Scientist: The target is a DUF5659 domain-containing protein from Geobacteraceae, and the binder is a nanobody. Residues are numbered sequentially along each chain as shown, not by an antibody scheme.

Target: MRTEDIDLAAAIVASTGHQPTLSKTPSRHLQTFTFPDDAPIMAAAARFASGELVISAKHLLSCRSMLYRQMRGAR

Starting nanobody: QVQLQESGGGLVQAGGSLRLSCATSTHIDSFFFFAWFRQAPGKEREFVAVLIASGSQRDYANSVKNRFTISRDNAKNTVYLQMNSLKPEDTAVYYCAAVRSSYFFSSGPKDMNWGQGTQVTVSS

Predicted starting complex, target first:
Amino acid sequence: MRTEDIDLAAAIVASTGHQPTLSKTPSRHLQTFTFPDDAPIMAAAARFASGELVISAKHLLSCRSMLYRQMRGAR
Amino acid sequence: QVQLQESGGGLVQAGGSLRLSCATSTHIDSFFFFAWFRQAPGKEREFVAVLIASGSQRDYANSVKNRFTISRDNAKNTVYLQMNSLKPEDTAVYYCAAVRSSYFFSSGPKDMNWGQGTQVTVSS
Repeated sequence: MRTEDIDLAAAIVASTGHQPTLSKTPSRHLQTFTFPDDAPIMAAAARFASGELVISAKHLLSCRSMLYRQMRGAR
Repeated sequence: QVQLQESGGGLVQAGGSLRLSCATSTHIDSFFFFAWFRQAPGKEREFVAVLIASGSQRDYANSVKNRFTISRDNAKNTVYLQMNSLKPEDTAVYYCAAVRSSYFFSSGPKDMNWGQGTQVTVSS
């Protein structure tokens, strides 16, 4: 499963603990988050997409900040 | 456009069993995954189960684990939800949903195809 949406990626990390791999597509100017095609990851994605995912706001924001830093790479 | 039609809902006594069907307009293998959701009156919609279309991987909400089983019949283009040991708390409208692509531009509801729902009522 692949997404350019950091909010979805953070929701998957926060709810499952699975880390994505990052890749960059020059033609799209966006980084892509890739997760395994595993049922727990799809369950997290489905919950987030339907507006049903309930998790700690601090935990979600921490995961999102971590992914954002990874997108920016090392300085 | 994909069409999903749920059926098999009804009234059942607590401890009973019921099987829901979700008929699709195309082959099961053309999808990425299927999911069941439910919504009780006055409550938020709740995830129930997921099935990866390209394999046999499944996952369930903790509230239904070991009681519900998601499955498919490719010849009939149908996904099932077998519900055993039903409780009054399982009373809800059950929705089938499907996702066609493993690539998500957005995480919003527009990436999921939804059925119209089927009512399940479990009496004590």

How does the starting design sit on the target?

Colleague: Keep in mind that both the poses and the affinity calls come out of structure prediction; nobody has measured them. In the model, the nanobody uses its three CDRs plus one framework face. CDR3 runs beside the target's N-terminal strand: the backbones of S102 and F104 hydrogen-bond to the target's R2, and F104 also packs on M1 and L8. Y103 reaches E4, and S107 hydrogen-bonds to D5.

In CDR1, F32 packs on M1, D37 and M42, while F33 packs on M42 and A46. From CDR2, V50 and I52 cover A39 and its neighbors, Q57 hydrogen-bonds to the backbone of D37 and A39, and D59 packs on A39 and P40. Framework residues F37, F47 and W114 lie against the helical stretch from A43 to S50. So the target offers small, greasy helix residues, edged by charged ones: E4, D5, R28, D37, D38, R47 and E52.

Scientist: The first mutant combines R58A in CDR2 with S106G in CDR3. What is predicted?

Colleague: The pair is expected to enhance affinity, so both mutations enter the working design. The contacts say little about why. Residue 58 only grazes the target's A39, as arginine or as alanine, and residue 106 only brushes D5 before and after. Elsewhere, V50 picks up packing on M42. Neither mutation can be singled out.

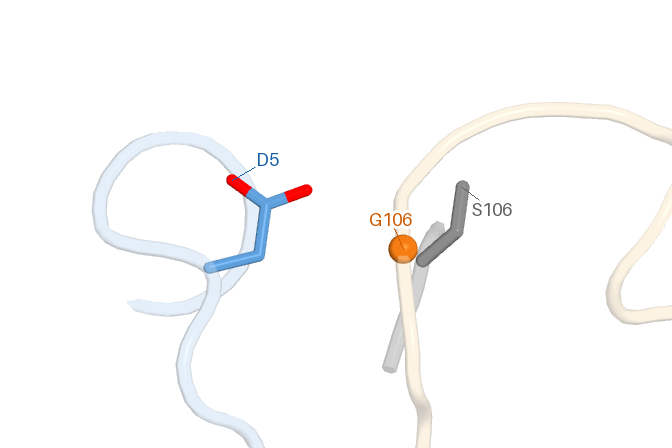
Close-up of S106G near the target's D5, with the old side chain in gray, the new one in orange and the target in blue. The close-ups each come from a single predicted structure, whose polar contacts are dashed; the text counts only contacts that most of the models share.

Scientist: Now two CDR3 mutations on that background: F105G and S107L.

Colleague: Affinity is expected to stay about the same, and the working design is kept as it is. F105 has no lasting contact to lose, and G105 merely skims E4. S107 lightly touches D5 and F48; L107 keeps only the D5 touch. Around them, F104 gains a backbone pairing with E4 and P109 packs on A49, but F104 gives up A45. Those gains and losses may roughly cancel.

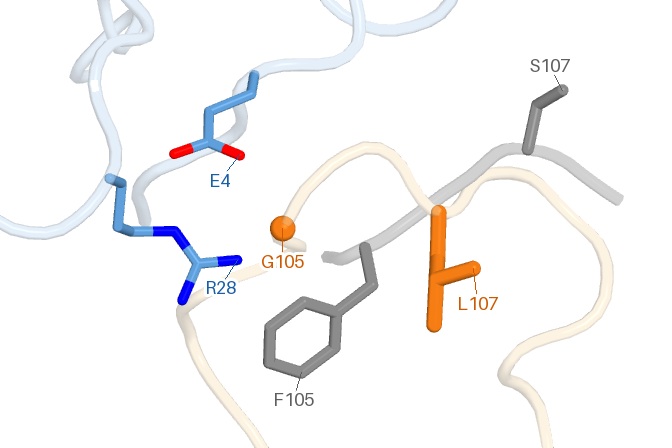
Close-up of F105G and S107L near the target's E4 and R28, with the old binder laid onto the new pose.

Scientist: What if the same F105G and S107L come with two CDR2 mutations, I52V and G55T?

Colleague: This mutant is expected to enhance affinity, and all four mutations are carried forward. Since F105G and S107L alone leave the prediction flat, the CDR2 pair seems to make the difference here, though nothing separates I52V from G55T. V52 is smaller than I52: it still packs on A39 and M42 but drops D38. Residue 55 has no lasting contact either way. In CDR3, L107 now packs on A45 and A49, a sensible place for a greasy side chain, while M112 loses A46. The CDR2 contacts themselves don't explain the gain.

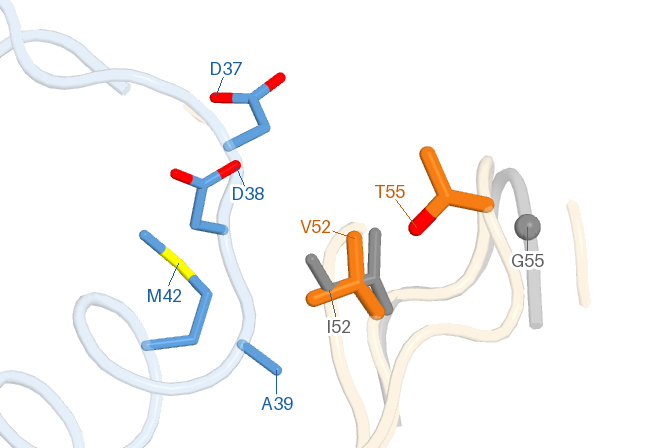
Close-up of I52V and G55T beside the target's D37, D38, A39 and M42.

Scientist: Next, F32N in CDR1, V50F in CDR2 and G105K in CDR3, all in one mutant.

Colleague: Together they are expected to reduce affinity sharply, so the working design doesn't change. F32 packs on M1, D37 and M42, whereas N32 just touches M42. F50 keeps V50's contacts and adds A46, but F37 and F47 both lose their packing on A46, and R45 loses a hydrogen bond to the backbone of S50. K105 comes close to R28, which carries the same positive charge. That repulsion is one plausible cost, but the blame can't be divided among the three.

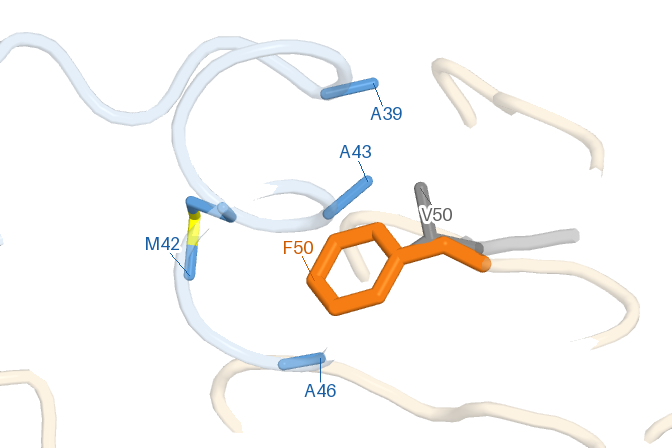
Close-up of V50F beside the target's A39, M42, A43 and A46.

Scientist: Then F32L and F33I in CDR1, with S102I and G105S in CDR3?

Colleague: That set is expected to reduce affinity, and none of it is kept. L32 holds on to M42 but gives up M1 and D37; I33 also holds M42 but gives up A46. I102 no longer makes S102's backbone pairing with R2, and S105 makes only glancing contact with E4 and D5. In CDR2, Q57 loses its hydrogen bond to the backbone of A39. One likely factor is that the smaller CDR1 side chains cover less of the greasy surface, but four mutations are mixed here.

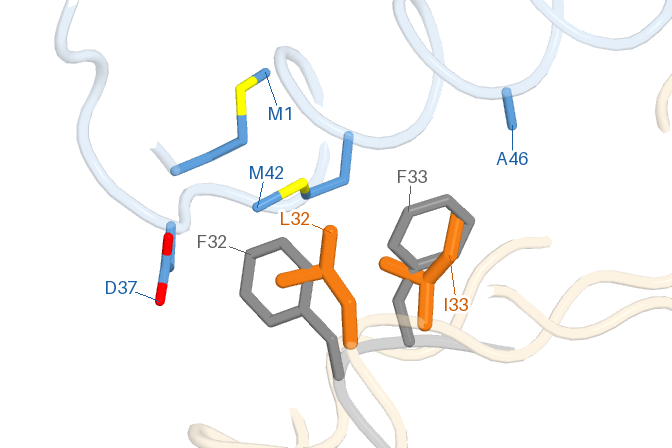
Close-up of F32L and F33I beside the target's M1, D37, M42 and A46.

Scientist: Another mixed mutant: F32W in CDR1, V99I and F104E in CDR3.

Colleague: It is expected to enhance affinity, and the three mutations join the working design. W32 packs on M1 and M42, though not on D37; V52 and S54 now reach D37 instead, S54 through a hydrogen bond. I99 only grazes A49. The biggest swap is at 104. F104 packs on M1 and pairs through its backbone with R2, T3 and E4, while E104 forms a salt bridge with R28. In the new pose L107 takes over the packing on M1 and the backbone bonds to R2 and T3. Opposite charges meeting at R28 probably help, but the three mutations aren't separated.

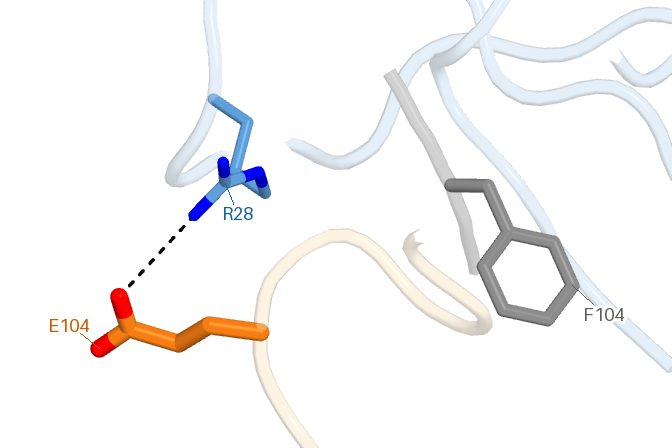
Close-up of F104E near the target's R28, with the old binder laid onto the new pose.

Scientist: What about S56G in CDR2 with Y103P and M112L in CDR3?

Colleague: The trio is expected to reduce affinity, so it goes no further. Residue 56 has no lasting contact in either form. Y103 makes a backbone hydrogen bond to R2, which P103 loses, keeping only a light touch. L107 loses its backbone pairing with R2 as well. At 112, leucine still packs on A49 and S50 but no longer on A46. The weaker hold on R2 may be part of the cost.

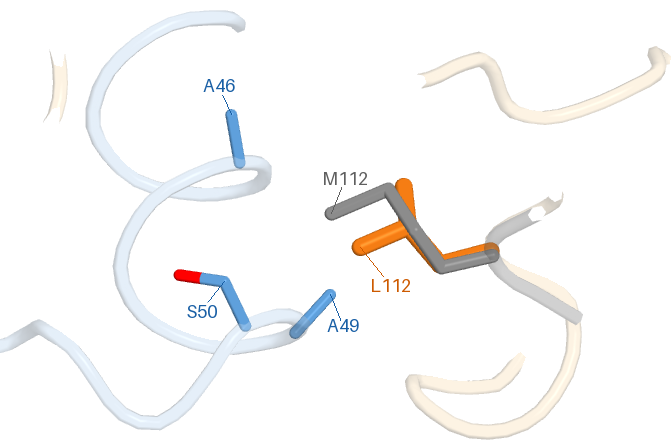
Close-up of M112L beside the target's A46, A49 and S50.

Scientist: Here are two positions away from the contact surface: D29S in CDR1 and S101K in CDR3.

Colleague: This mutant is expected to enhance affinity, and both mutations are carried forward. Neither residue has a lasting target contact, before or after. What changes is R45, in the framework, which gains a salt bridge with E52. The pair also removes a negative charge and adds a positive one, which might suit a site with several acidic residues, but that is only a guess; the contacts don't settle it.

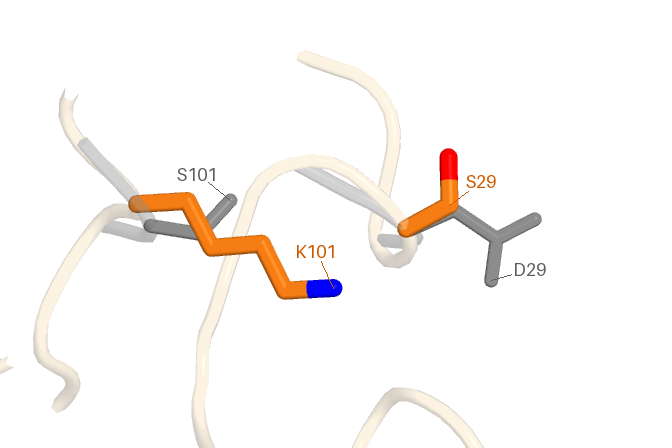
Close-up of D29S and S101K, with no target residue close enough to be drawn.

Scientist: Now W32F in CDR1, V52E and A58H in CDR2, and P109L in CDR3.

Colleague: Affinity is expected to fall sharply, and the working design stands. The model no longer settles on a reliable way of docking, so the new side chains have no contacts worth reading. What they replace is clear: W32 packs on M1 and M42, V52 on D37, A39 and M42, and P109 on D5, L8, F48 and A49, while A58 just touches A39. V52E looks the most hazardous, since it would set a negative charge near D37, but that is an inference and the other three changes are present too.

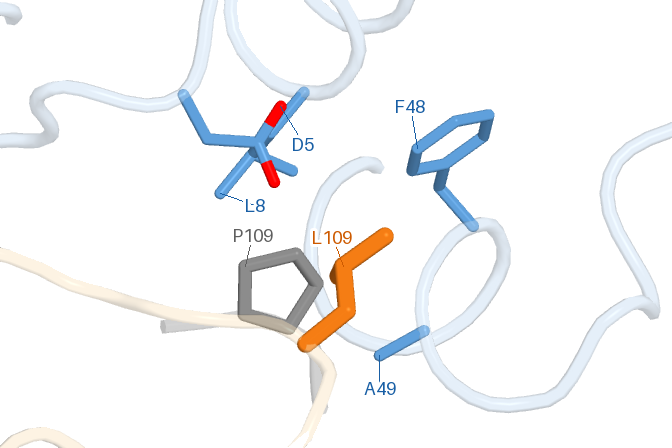
Close-up of P109L beside the target's D5, L8, F48 and A49.

Scientist: Two neighbors in CDR3 next, G106P and L107I.

Colleague: They are expected to reduce affinity, and the working design keeps G106 and L107. P106 does gain packing on E4, where G106 only skims R2. But I107 retains just the backbone bond to T3, losing both the packing on M1 and the backbone pairing with R2. Those losses probably outweigh the new contact, though either mutation could be behind them.

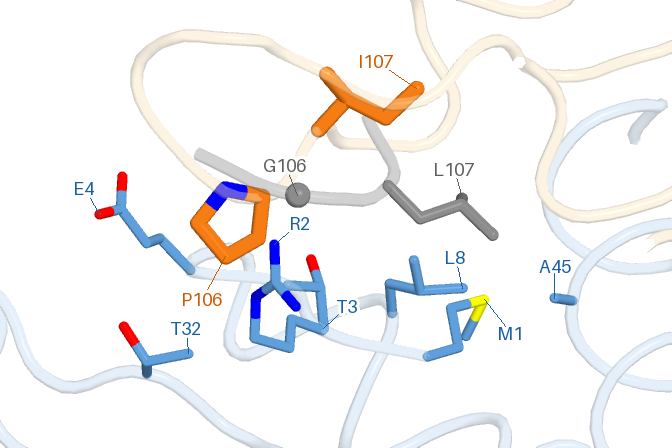
Close-up of G106P and L107I near the target's M1, R2, T3, E4, L8, T32 and A45.

Scientist: And E104P with G106Y, also in CDR3?

Colleague: This one, too, is expected to reduce affinity, and it is set aside. E104's salt bridge with R28 disappears, because proline has no charge to offer; P104 merely touches R2. Y106 packs on E4, and L107 adds T3, but P109 lets go of D5 and L8. Losing the charge pair is a reasonable suspect, with G106Y still in the mix.

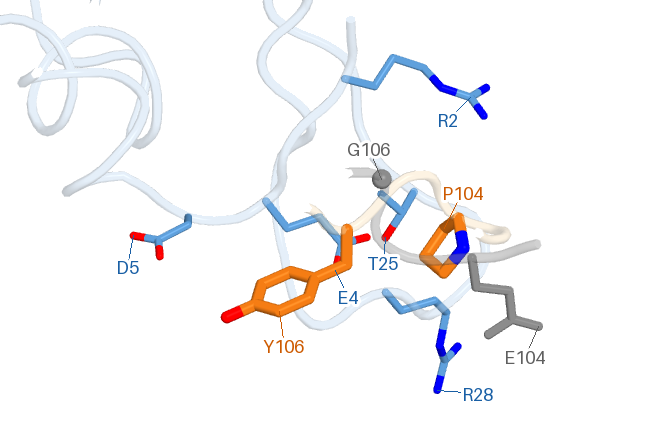
Close-up of E104P and G106Y near the target's R2, E4, D5, T25 and R28.

Scientist: What happens with Q57A in CDR2, E104R and M112L in CDR3?

Colleague: A loss again: the mutant is expected to reduce affinity and isn't adopted. Q57's hydrogen bond to the backbone of A39 becomes a faint touch from A57. R104 has the same charge as R28, so the salt bridge is gone, and it barely reaches E4. L112 drops A46, as it does alongside Y103P. P109 also loses D5, L8 and F48. New backbone bonds from E46 and F47 to E52 don't rescue the prediction. The reversed charge at 104 likely hurts, but its share is unknown.

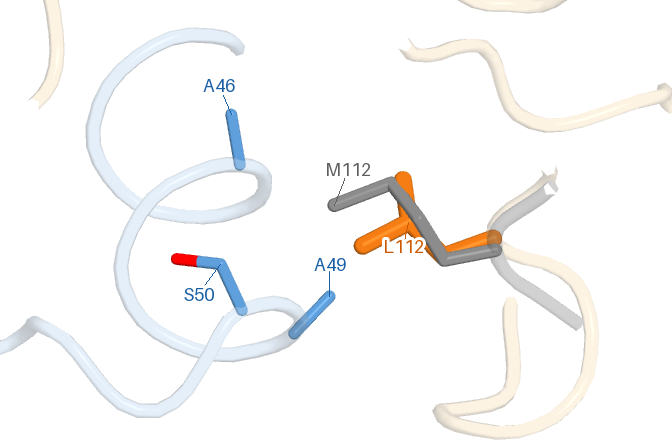
Close-up of M112L with the target's A46, A49 and S50, in the mutant that also carries Q57A and E104R.

Scientist: Now F33V in CDR1 with M112W in CDR3.

Colleague: The two are expected to reduce affinity sharply, and the working design is unchanged. V33 still packs on M42 but is too small to keep F33's contact with A46. W112 stays on A46 and A49 but loses S50. The framework suffers as well: R45 loses both its salt bridge with E52 and its hydrogen bond to the backbone of S50. The bulk of tryptophan may disturb that edge, though F33V can't be excluded as the cause.

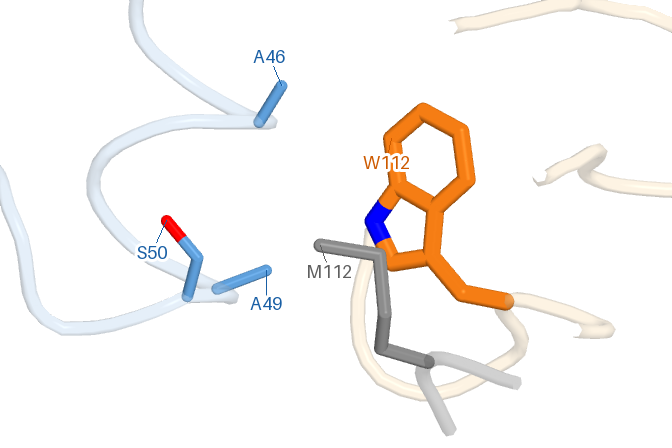
Close-up of M112W beside the target's A46, A49 and S50.

Scientist: G105E and L107G, both in CDR3?

Colleague: Affinity is expected to drop, so neither is taken up. G105 pairs with E4 through its backbone; E105 packs on E4 instead, placing like charges together. G107 has no side chain to cover M1 and loses the backbone pairing with R2, keeping only the bond to T3. R45's salt bridge with E52 goes as well. The like charges are a plausible penalty, not a proven one.

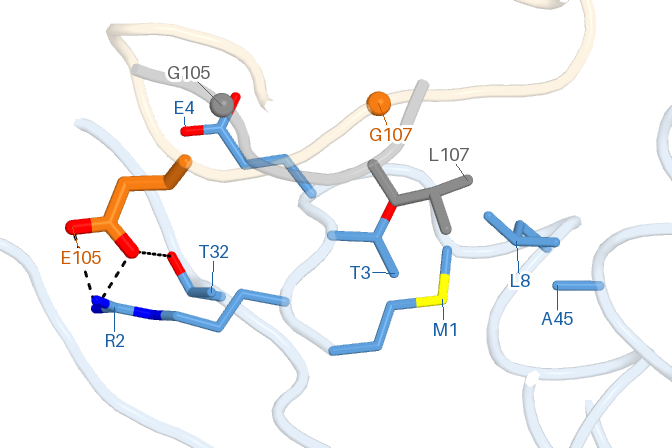
Close-up of G105E and L107G near the target's M1, R2, T3, E4, L8, T32 and A45.

Scientist: Then W32F in CDR1 with L107Y in CDR3.

Colleague: A sharp reduction in affinity is expected, and the working design stays put. Locally the contacts look fine: F32 still packs on M1 and M42, and Y107 keeps all of L107's contacts while adding L8 and A45. Elsewhere, R45 loses its salt bridge with E52, F37 loses E52, and P109 loses L8. Perhaps the larger tyrosine is accommodated at its neighbors' expense. Still, the contacts don't fully explain so large a drop.

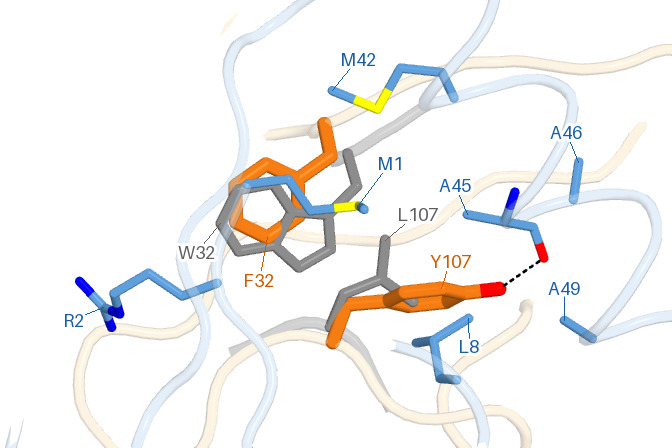
Close-up of W32F and L107Y near the target's M1, R2, L8, M42, A45, A46 and A49.

Scientist: W32L in CDR1 and Y103W in CDR3?

Colleague: The combination is expected to reduce affinity and isn't kept. L32 still packs on M1 and M42, and W103 gains packing on M1 where Y103 only brushes R2. Against that, R45 loses its salt bridge with E52, and P109 loses D5 and L8. The lost charge pair may matter more than the added packing.

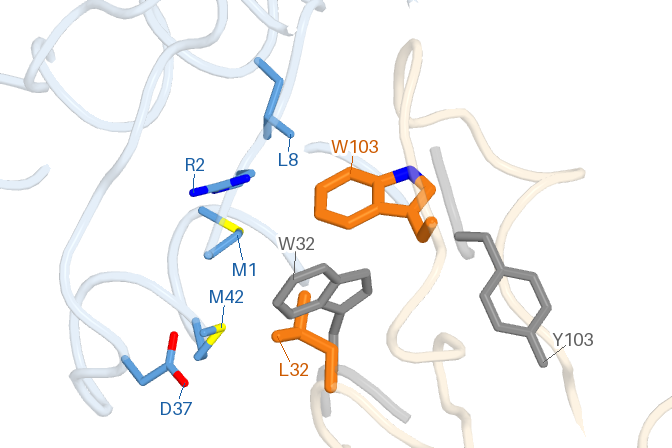
Close-up of W32L and Y103W near the target's M1, R2, L8, D37 and M42.

Scientist: And D59G in CDR2 with I99T in CDR3?

Colleague: This mutant is expected to reduce affinity, leaving the working design as it was. G59 only touches A39, where D59 packs on it, and T99 loses I99's faint contact with A49. Yet V50 gains A39, and V52 and Q57 both gain D38, so the contacts don't really account for the decline.

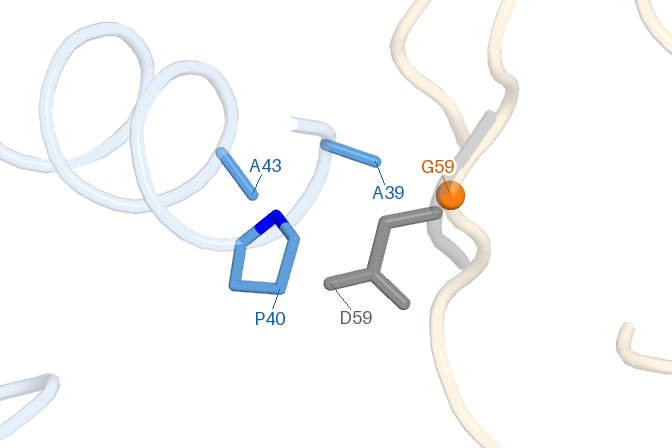
Close-up of D59G beside the target's A39, P40 and A43.

Scientist: So which design comes out best overall?

Colleague: The one carrying D29S, F32W, I52V, G55T, R58A, V99I, S101K, F104E, F105G, S106G and S107L. Compared with the starting design, it is expected to enhance affinity by a large margin, and its modelled interface is confident.

Best design: QVQLQESGGGLVQAGGSLRLSCATSTHISSFWFFAWFRQAPGKEREFVAVLVASTSQADYANSVKNRFTISRDNAKNTVYLQMNSLKPEDTAVYYCAAIRKSYEGGLGPKDMNWGQGTQVTVSS

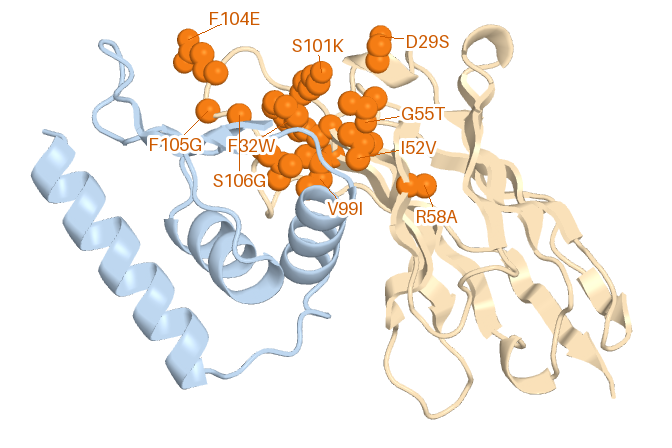
The whole complex, with the target in pale blue, the binder in pale orange and the side chains that differ from the start as orange spheres.

Scientist: What does this target want from a binder, then?

Colleague: The predictions favor greasy side chains of the right size over the helix, with charges matched at the rim. At 32 they favor a large aromatic, tryptophan above all, on M1 and M42; N, L and a return to F all appear in weaker mutants. F33 looks worth keeping for M42 and A46, since I and V both accompany losses. V50 and V52 suit the surface around A39 and M42, where a bulkier F50 or a charged E52 comes with a sharp drop.

In CDR3, they favor E104 opposite R28, glycine at 105 and 106, and L107 on M1, with its backbone along R2 and T3. P109 and M112 cover the helix, and every replacement tried at either belongs to a weaker mutant. Q57 and D59 help hold A39, and R45 is best left free to pair with E52.

What to avoid is positive charge near R28, negative charge near E4 or D37, and extra bulk at 50, 107 or 112 for the sake of more contact. Keep the doubt, though: these mutations arrive in groups, so most of these preferences are patterns across mutants, not isolated effects.